Student: The target is the DUF4440 domain-containing protein from Paenibacillus, and a 64-residue minibinder is being changed a little at a time to grip it better.
Target sequence: MVADERDIVAYFYQSLNNGDYVTAYSLLGSEWQSGISYEDFRAGYLNTGYIMLGSPTLEEEDDGALVSVDITAEERRKSDTVYQGYRMSYTVGYENGEIKILHGKGKKI
Starting binder: MTLAEVFEELAKKAETPDELYDQQWPVAEEVAREETGGSEPDADEVDMNDILLAGKILHRFVNQ

Predicted complex (target, then binder):
Amino acid sequence: MVADERDIVAYFYQSLNNGDYVTAYSLLGSEWQSGISYEDFRAGYLNTGYIMLGSPTLEEEDDGALVSVDITAEERRKSDTVYQGYRMSYTVGYENGEIKILHGKGKKI
Amino acid sequence: MTLAEVFEELAKKAETPDELYDQQWPVAEEVAREETGGSEPDADEVDMNDILLAGKILHRFVNQ
Repeated sequence: MVADERDIVAYFYQSLNNGDYVTAYSLLGSEWQSGISYEDFRAGYLNTGYIMLGSPTLEEEDDGALVSVDITAEERRKSDTVYQGYRMSYTVGYENGEIKILHGKGKKI
Repeated sequence: MTLAEVFEELAKKAETPDELYDQQWPVAEEVAREETGGSEPDADEVDMNDILLAGKILHRFVNQ
């Protein structure tokens, strides 16, 4: 798989939207995976429905890229469903020649 | 305090599960802000692992 750094972020969200948490987790770099198990990763999305992805932007760095994107996530609460916007930033780089998402952070907008 | 410790205290006070759902991001943002000193423009950005772990803990408390 050869992709623009923005493409791996889009594929990550596409995998989540398809309920394919195995694929989504596999796109994370090993350092990220060491901080959260697959089961905990999947559990963090149990209340999340569909995620609408805005237009990602890319800033190239010496050994990778920073991908920024605004998303709108459907969030299922006990009594209702709400929609929340987030501004997300992902560090994308390479491990053993494979493109990976190395780190992610975000804030509510 | 850890995210789990914060949510345990909030769970003791909450009257409805929806009150806890509303706290997932604000609590994670406040912990992140405390770690960075709270004065920087992006101090409320939250590491994804913290949000996901907060989501797991929240799910446990509301699905008893």
Every structure and every effect on binding discussed here is computed, read from how a prediction model scores the modelled interface, and none of it is measured. The first round makes two replacements, Glu29Ser + Lys56Gly, written Glu29→Ser + Lys56→Gly. Does this variant hold on to the target more tightly?

Tutor: Seemingly not; its predicted grip stays similar, so the starting design remains the best design so far. Glu29, on the binder's second helix, only grazes the target's Lys108, and Ser29 makes no lasting contact. Lys56, on the third helix, lies against the target's Asp40 and Ala43 and pairs its positive charge with Asp40. Gly56 has no side chain to do that and just brushes Ala43 and Gly44. Binder Met48 picks up the target's Tyr90 and Asn63 a hydrogen bond to Lys78, which may help to offset the loss.

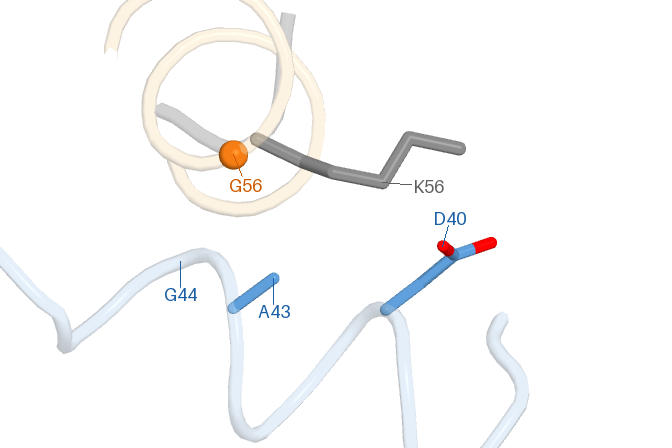
Lys56→Gly, with the old side chain in gray, the new residue in orange and the target's Asp40, Ala43 and Gly44 in blue. Only one of the repeated predictions is pictured each time, with dashes for its possible hydrogen bonds; the description keeps to bonds found in a majority of the models.

Student: The next round tries Tyr21→Ser + Glu45→Ala. Relative to the best design so far, would binding be expected to rise or fall?

Tutor: Fall, most likely, and by a large margin, so neither replacement is kept. Tyr21, on helix 2, spreads over the target's Asn47, Arg77 and Lys78. Glu45, in the loop before helix 3, touches Lys105, Gly106 and Lys107 and forms a salt bridge with Lys105. With both changed, the model no longer settles on a placement for either residue. Serine is much smaller than tyrosine and alanine has no charge, so lost contact is a plausible cause, but the pair can't show which change matters more.

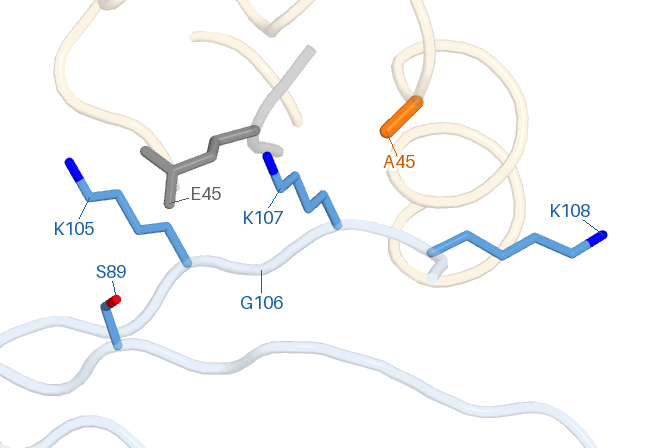
Glu45→Ala, with the variant laid onto the earlier design's pose beside the target's Ser89, Lys105, Gly106, Lys107 and Lys108.

Student: Now a single replacement on helix 3, Leu53→His. Is its effect on binding an increase, a decrease or no change?

Tutor: Unchanged, by prediction, and the best design so far keeps its leucine. Leu53 rests against the target's Ile36 and Asp40, and His53 touches the same two residues. One neighbour is greasy and the other acidic, so this spot can probably accept either a nonpolar side chain or a more polar one.

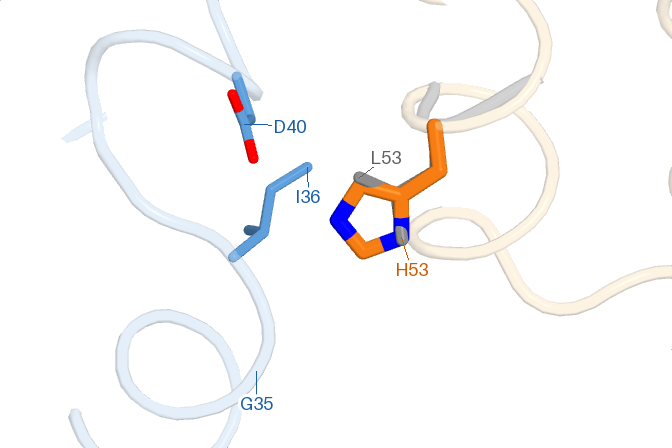
Leu53→His, shown beside the target's Gly35, Ile36 and Asp40.

Student: Back on helix 2, the next round is Tyr21→His alone. Does it give better affinity than the best design so far?

Tutor: No, about equal affinity is predicted, and Tyr21 stays. The tyrosine covers Asn47, Arg77 and Lys78 of the target, while the smaller histidine keeps only Arg77. Elsewhere, binder Asp44 gains a salt bridge with the target's Lys107, and binder Asn49 loses its contact with Trp32. Histidine is still a flat, aromatic ring, which may be why the change is tolerated.

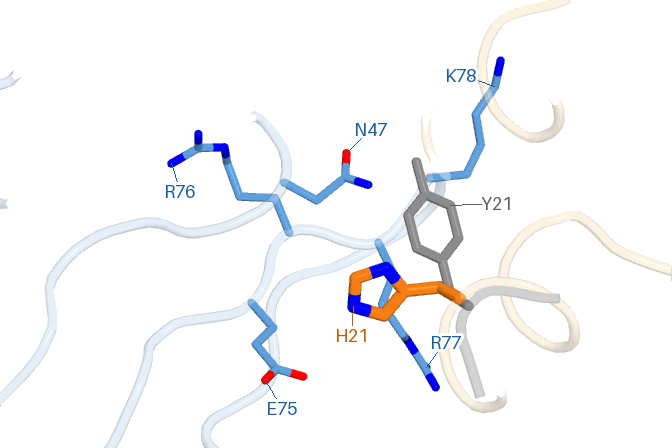
Tyr21→His, with the target's Asn47, Glu75, Arg76, Arg77 and Lys78.

Student: Then Asp22→Glu + Glu45→Trp. Does that pair tighten the hold on the target?

Tutor: Seemingly not; the modelled grip stays similar, and neither replacement is carried forward. Asp22 forms a salt bridge with the target's Arg77, but the longer Glu22 finds no steady partner. Binder Asp18 takes up a salt bridge with Arg77 instead, giving up its hydrogen bonds to Lys78 and Ser79, and Tyr21 now bonds to Glu75. Trp45 loses the charge pairing with Lys105 but covers more of the target, adding Arg87, Met88 and Ser89. The broad ring probably makes up for the missing charge.

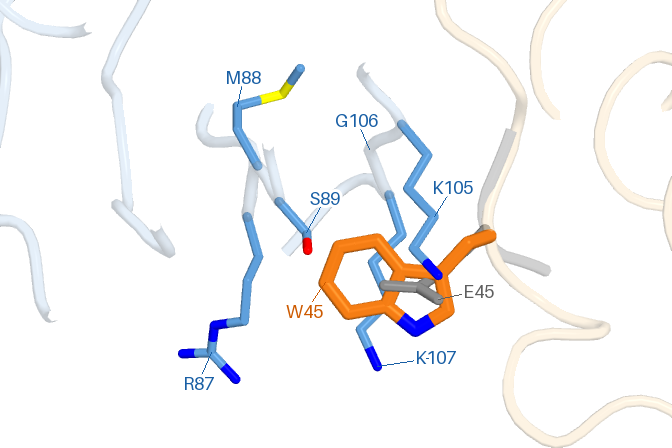
Glu45→Trp, beside the target's Arg87, Met88, Ser89, Lys105, Gly106 and Lys107.

Student: Leu53 is replaced again, this time as Leu53→Gln. Should predicted binding go up or down?

Tutor: Neither; it would likely be left unchanged, so Leu53 stays. Gln53 gives up the leucine's contact with Ile36 but still touches Asp40 and adds a hydrogen bond to it. A polar contact seems to stand in for a greasy one, in keeping with the histidine result.

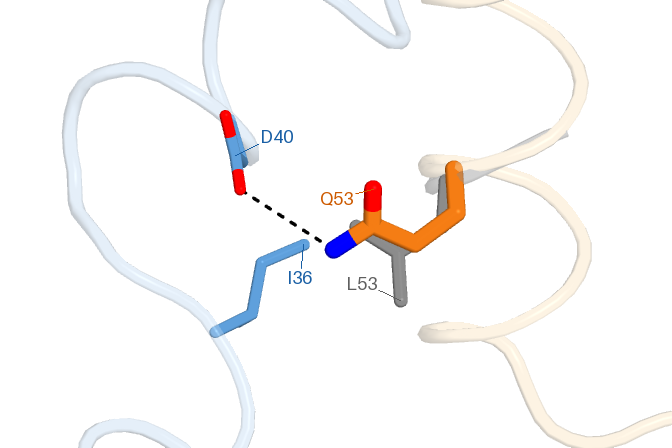
Leu53→Gln, with the target's Ile36 and Asp40.

Student: Next is Glu45→Leu by itself. How would you classify the effect?

Tutor: Unchanged, as modelled, and the best design so far keeps Glu45. Leu45 sits against the same three target residues, Lys105, Gly106 and Lys107, without the salt bridge to Lys105. Two other salt bridges appear, from binder Asp18 to Arg77 and from binder Asp44 to Lys107, while Asn49 loses its contact with Trp32. The acid at position 45 therefore looks replaceable, perhaps because other acids nearby can answer the target's lysines.

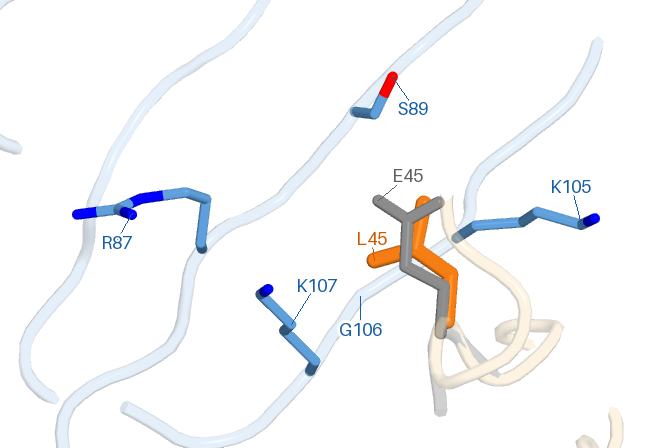
Glu45→Leu, beside the target's Arg87, Ser89, Lys105, Gly106 and Lys107.

Student: One position along that loop, the round is Val46→Ile. Would it have better affinity than the best design so far?

Tutor: No, about equal affinity is expected, and valine stays. What position 46 offers the target is a hydrogen bond between its own backbone and that of Gly106, and isoleucine keeps it. Around it, binder Asp42 and Asp44 gain salt bridges with Lys105 and Lys107, but Trp25 loses its hydrogen bond to Tyr86 and Tyr21 its contact with Lys78. Since the backbone does the work here, one extra carbon on the side chain probably matters little.

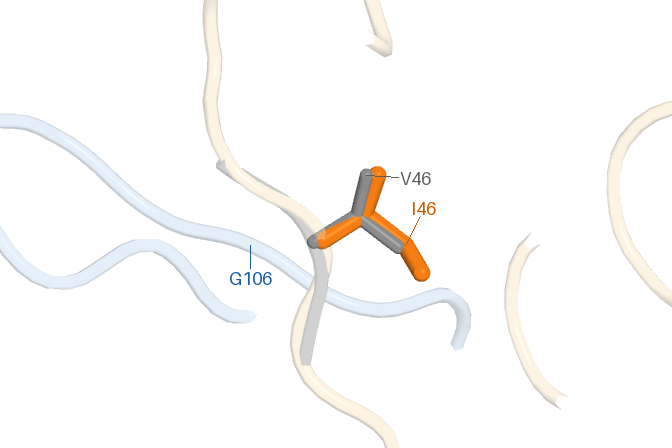
Val46→Ile, beside the target's Gly106.

Student: Glu45 comes up again, as Glu45→Phe. Does this variant hold on more tightly?

Tutor: Seemingly not; its predicted grip is about the same, and Glu45 remains. Phe45 still covers Lys105, Gly106 and Lys107 and reaches Arg87 and Ser89 as well, but it can't form the salt bridge with Lys105. Binder Asp42 supplies one to that lysine instead, and Asp44 forms another with Lys107. As with leucine, contact area seems to be exchanged for charge.

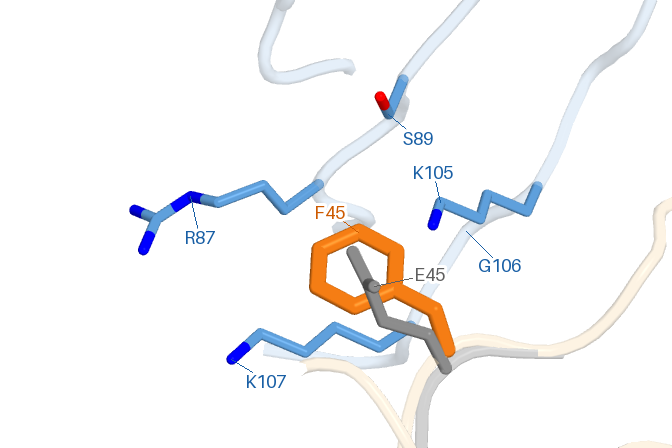
Glu45→Phe, with the target's Arg87, Ser89, Lys105, Gly106 and Lys107.

Student: And Glu45→Trp without the change at position 22: would binding be expected to rise or fall?

Tutor: Neither, most likely; the prediction is level with the best design so far, which stands. Trp45 again reaches Arg87, Met88 and Ser89 as well as Lys105, Gly106 and Lys107, and binder Met48 also touches Lys105. The ring's wider contact probably balances the lost salt bridge, just as it seemed to when Glu22 was present.

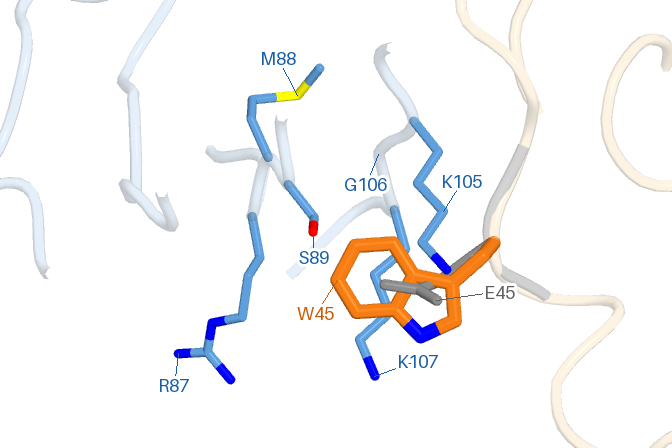
Glu45→Trp as a lone replacement, beside the target's Arg87, Met88, Ser89, Lys105, Gly106 and Lys107.

Student: The next round changes two aromatic residues on helix 2, Tyr21→Thr + Trp25→Leu. Increased, decreased or unchanged?

Tutor: Decreased, by prediction, so both aromatics stay. Besides Tyr21's contacts, this removes Trp25, which lies against the target's Tyr86, Gly106 and Lys107 and hydrogen-bonds to Tyr86. The model places neither new side chain with confidence. Two large rings give way to smaller side chains, and the lost surface is a likely reason, though the pair doesn't say which ring counts for more.

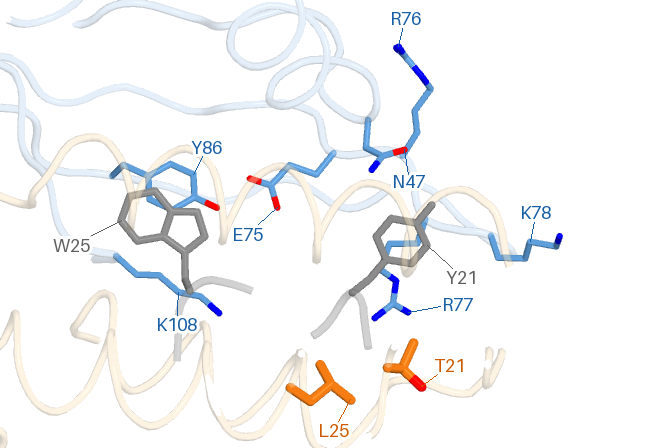
Tyr21→Thr and Trp25→Leu, laid onto the earlier design's pose near the target's Asn47, Glu75, Arg76, Arg77, Lys78, Tyr86 and Lys108.

Student: At the start of helix 2, the replacement is Pro17→Ala. Does it give better affinity than the best design so far?

Tutor: Yes, much better affinity is predicted, and Ala17 is carried forward in a new best design. Pro17 touches the target's Lys78, whereas Ala17 touches Arg77. The neighbours shift too: Asp18 swaps its hydrogen bonds to Lys78 and Ser79 for a salt bridge with Arg77, and Tyr21 gains a hydrogen bond to Tyr86 and contact with Lys108. The smaller alanine may let this stretch settle differently, but the contacts alone don't account for so large a gain.

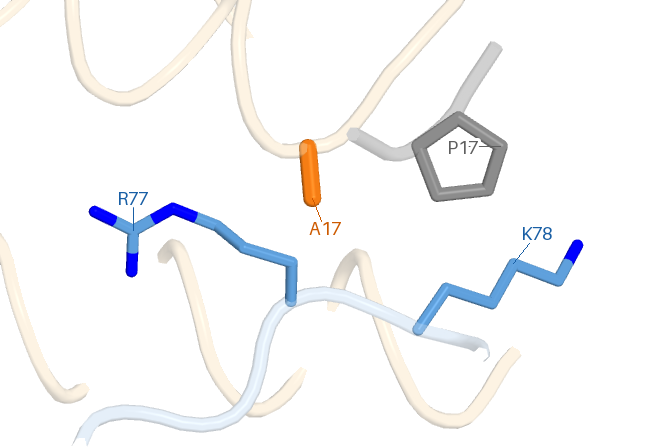
Pro17→Ala, with the target's Arg77 and Lys78.

Student: With Ala17 in place, the round is Asp18→Ser + Glu45→Ala. Does the hold on the target tighten?

Tutor: Seemingly yes; the predicted grip improves again, and Ser18 and Ala45 both join Ala17 in the best design so far. Asp18 pairs with Arg77 but also sits close to the target's Asp80, another negative charge. Ser18 keeps a hydrogen bond to Arg77 without that repulsion, which may help. Ala45 gives up the salt bridge with Lys105 and a hydrogen bond to Ser89, yet still touches Lys105 and Lys107, and binder Asp42 now pairs with Lys107. The gain belongs to the pair, as neither change is tested alone.

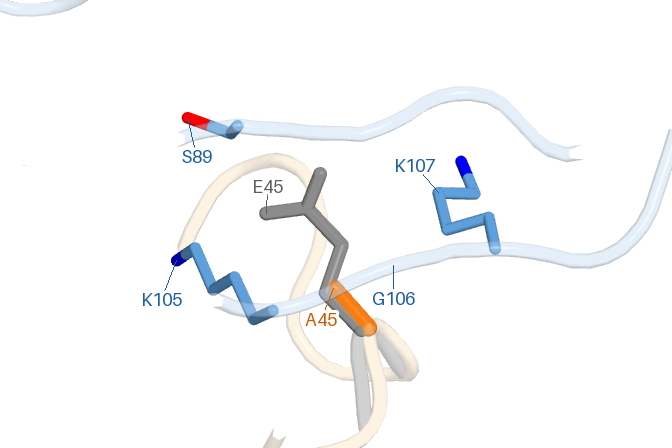
Glu45→Ala, beside the target's Ser89, Lys105, Gly106 and Lys107.

Student: On that new background comes Tyr21→Phe + His59→Tyr. Would binding be expected to rise or fall?

Tutor: Fall, most likely, and steeply, so neither is kept. Tyr21 now touches Arg77, Gln84 and Lys108 and hydrogen-bonds to Tyr86; Phe21 holds only Arg77. Phenylalanine lacks tyrosine's hydroxyl, which probably explains the missing hydrogen bond. On helix 3, Tyr59 keeps histidine's contacts with Leu46 and Asn47, so nothing there signals trouble, though the pair can't clear it either.

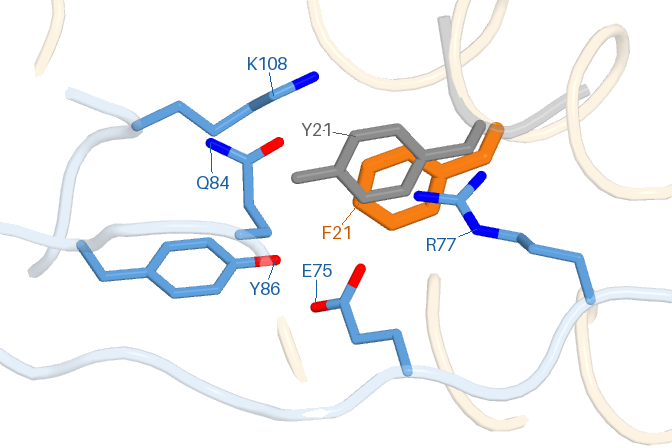
Tyr21→Phe, with the target's Glu75, Arg77, Gln84, Tyr86 and Lys108.

Student: Next, two helix 3 positions at the edge of the contact, Ile51→Leu + Asn63→Met. What is the effect?

Tutor: Decreased, and greatly so, in the prediction; Ile51 and Asn63 stay. Ile51 only skims Met88 and Gly106, and Leu51 rests on Gly106. Asn63 has a slight touch on Asn47 that Met63 loses. Ala17 also loses Arg77, and Tyr21 loses Lys108. These are small changes, and they don't explain so large a drop.

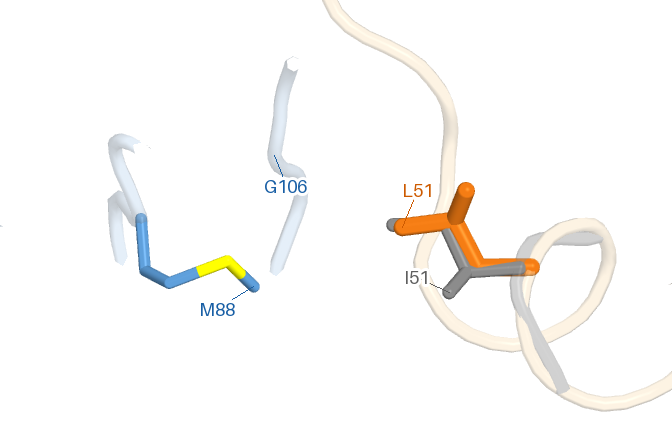
Ile51→Leu, beside the target's Met88 and Gly106.

Student: Then Lys56→Val + Val62→Pro, also on helix 3. Better affinity than the best design so far?

Tutor: No, much poorer affinity is predicted, and both originals remain. Lys56 pairs with Asp40 and touches Ala43, while Val62 rests on Lys78. The model is unsure where either new residue goes. Valine can't make the salt bridge, and proline often fits poorly in a helix, so either could contribute.

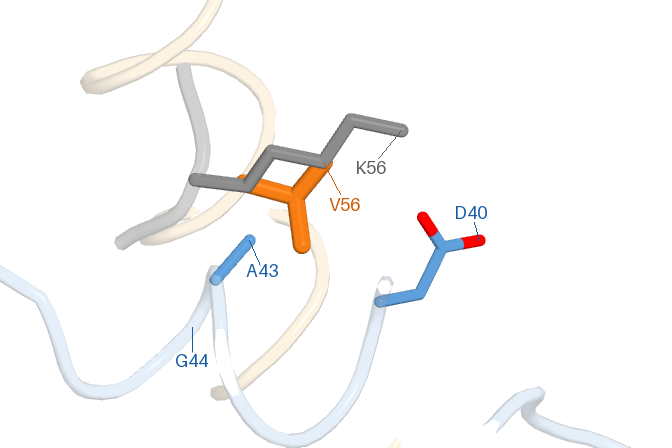
Lys56→Val, with the target's Asp40, Ala43 and Gly44.

Student: Ala4→Ser is on helix 1. Does that variant hold on more tightly?

Tutor: Seemingly not; its modelled grip loosens badly, and Ala4 stays. Ala4 has no steady contact with the target, and Ser4 isn't placed with confidence. The contacts offer no explanation for the drop.

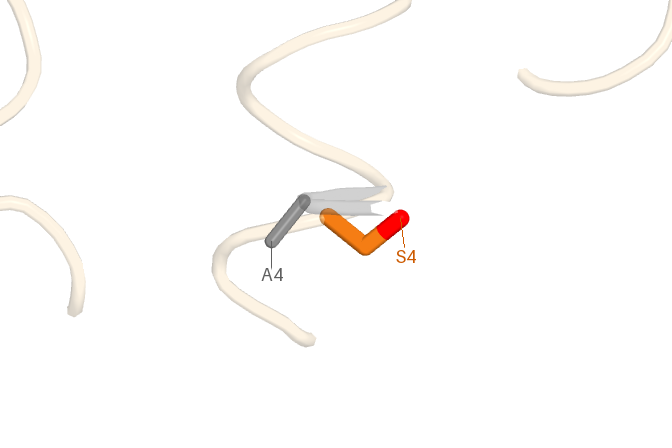
Ala4→Ser, laid onto the earlier design's pose, with no target residue close enough to be drawn.

Student: Now Tyr21→Trp + Met48→Arg. Up or down?

Tutor: Down, most likely, and far down, so Tyr21 and Met48 stay. Met48, at the start of helix 3, nestles against the target's Trp32, Met88 and Gly104, and its backbone hydrogen-bonds to that of Gly104. Neither new side chain gets a trustworthy position. Arginine brings a positive charge to a largely nonpolar spot, a likely problem, but Trp21 may share the blame.

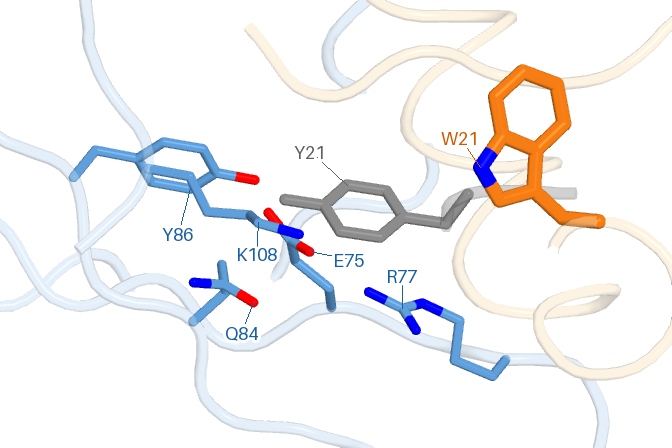
Tyr21→Trp, laid onto the earlier design's pose near the target's Glu75, Arg77, Gln84, Tyr86 and Lys108.

Student: And Lys56→Arg on its own: increased, decreased or unchanged?

Tutor: Decreased, again by a wide margin in the prediction, so Lys56 stays. Arginine has the same positive charge, yet the model can't place it reliably against Asp40 and Ala43. Charge alone therefore doesn't account for the result; arginine's larger size may matter.

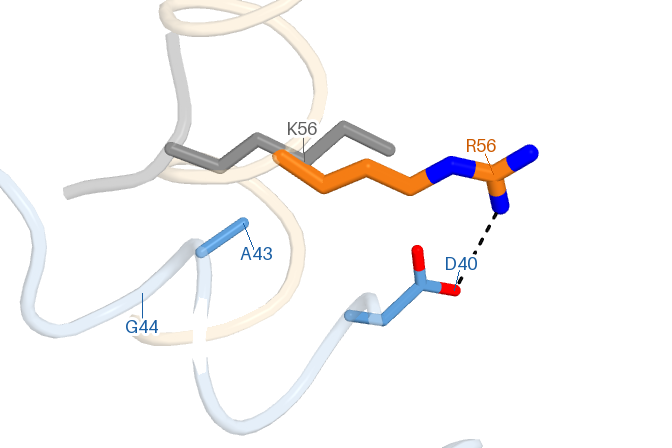
Lys56→Arg, with the target's Asp40, Ala43 and Gly44.

Student: Which sequence comes out best overall?

Tutor: The one carrying Pro17→Ala, Asp18→Ser and Glu45→Ala, predicted to bind far better than the start.
Final binder: MTLAEVFEELAKKAETASELYDQQWPVAEEVAREETGGSEPDADAVDMNDILLAGKILHRFVNQ

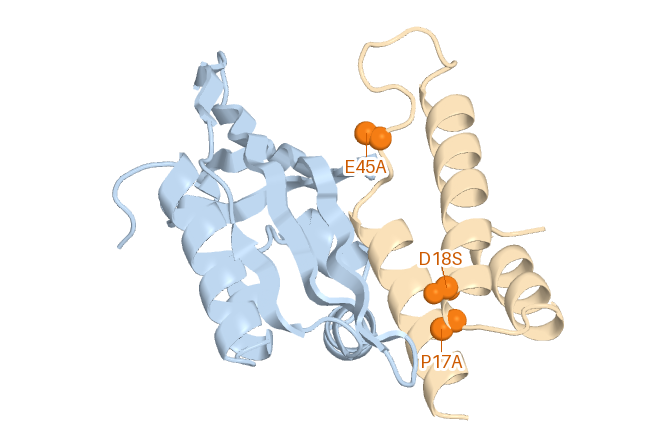
The whole final complex, with the target in pale blue, the binder in pale orange and the three changed side chains as orange spheres.

Student: So what does this target want from a binder?

Tutor: The predictions favor a helix 2 that lays aromatic rings on the target's strands. Tyr21 reaches Arg77, Gln84, Tyr86 and Lys108, and Trp25 covers Tyr86, Lys107 and Lys108. Histidine is tolerated at 21 in the starting design, but serine, threonine, phenylalanine and tryptophan all appear in losing pairs, so tyrosine is the safest choice. Just before it, a small Ala17 is clearly favored over proline, and Ser18 does well alongside Ala45.

The loop should meet the lysines at 105 and 107 with acids, as Asp42 and Asp44 do with Lys107 in the final model, though neither is tested by replacement. Position 45 needs no acid: leucine, phenylalanine and tryptophan all hold level there, and alanine is part of a winning pair as well as a losing one. At 46, the backbone bond to Gly106 matters more than the choice between valine and isoleucine.

Helix 3 wants nonpolar side chains where it meets greasy surface: Met48 against Trp32 and Met88, and Leu52, itself untested, against Ile36, Phe41 and Tyr45. Position 53 is forgiving. Lys56 suits Asp40, and while glycine passes in the starting design, arginine fails in the improved one. It seems wise to avoid charge at 48, proline at 62 and shrinking both helix 2 aromatics together, though the first two rest on paired changes. Ala4 is a caution that a residue far from the target can still matter to the prediction.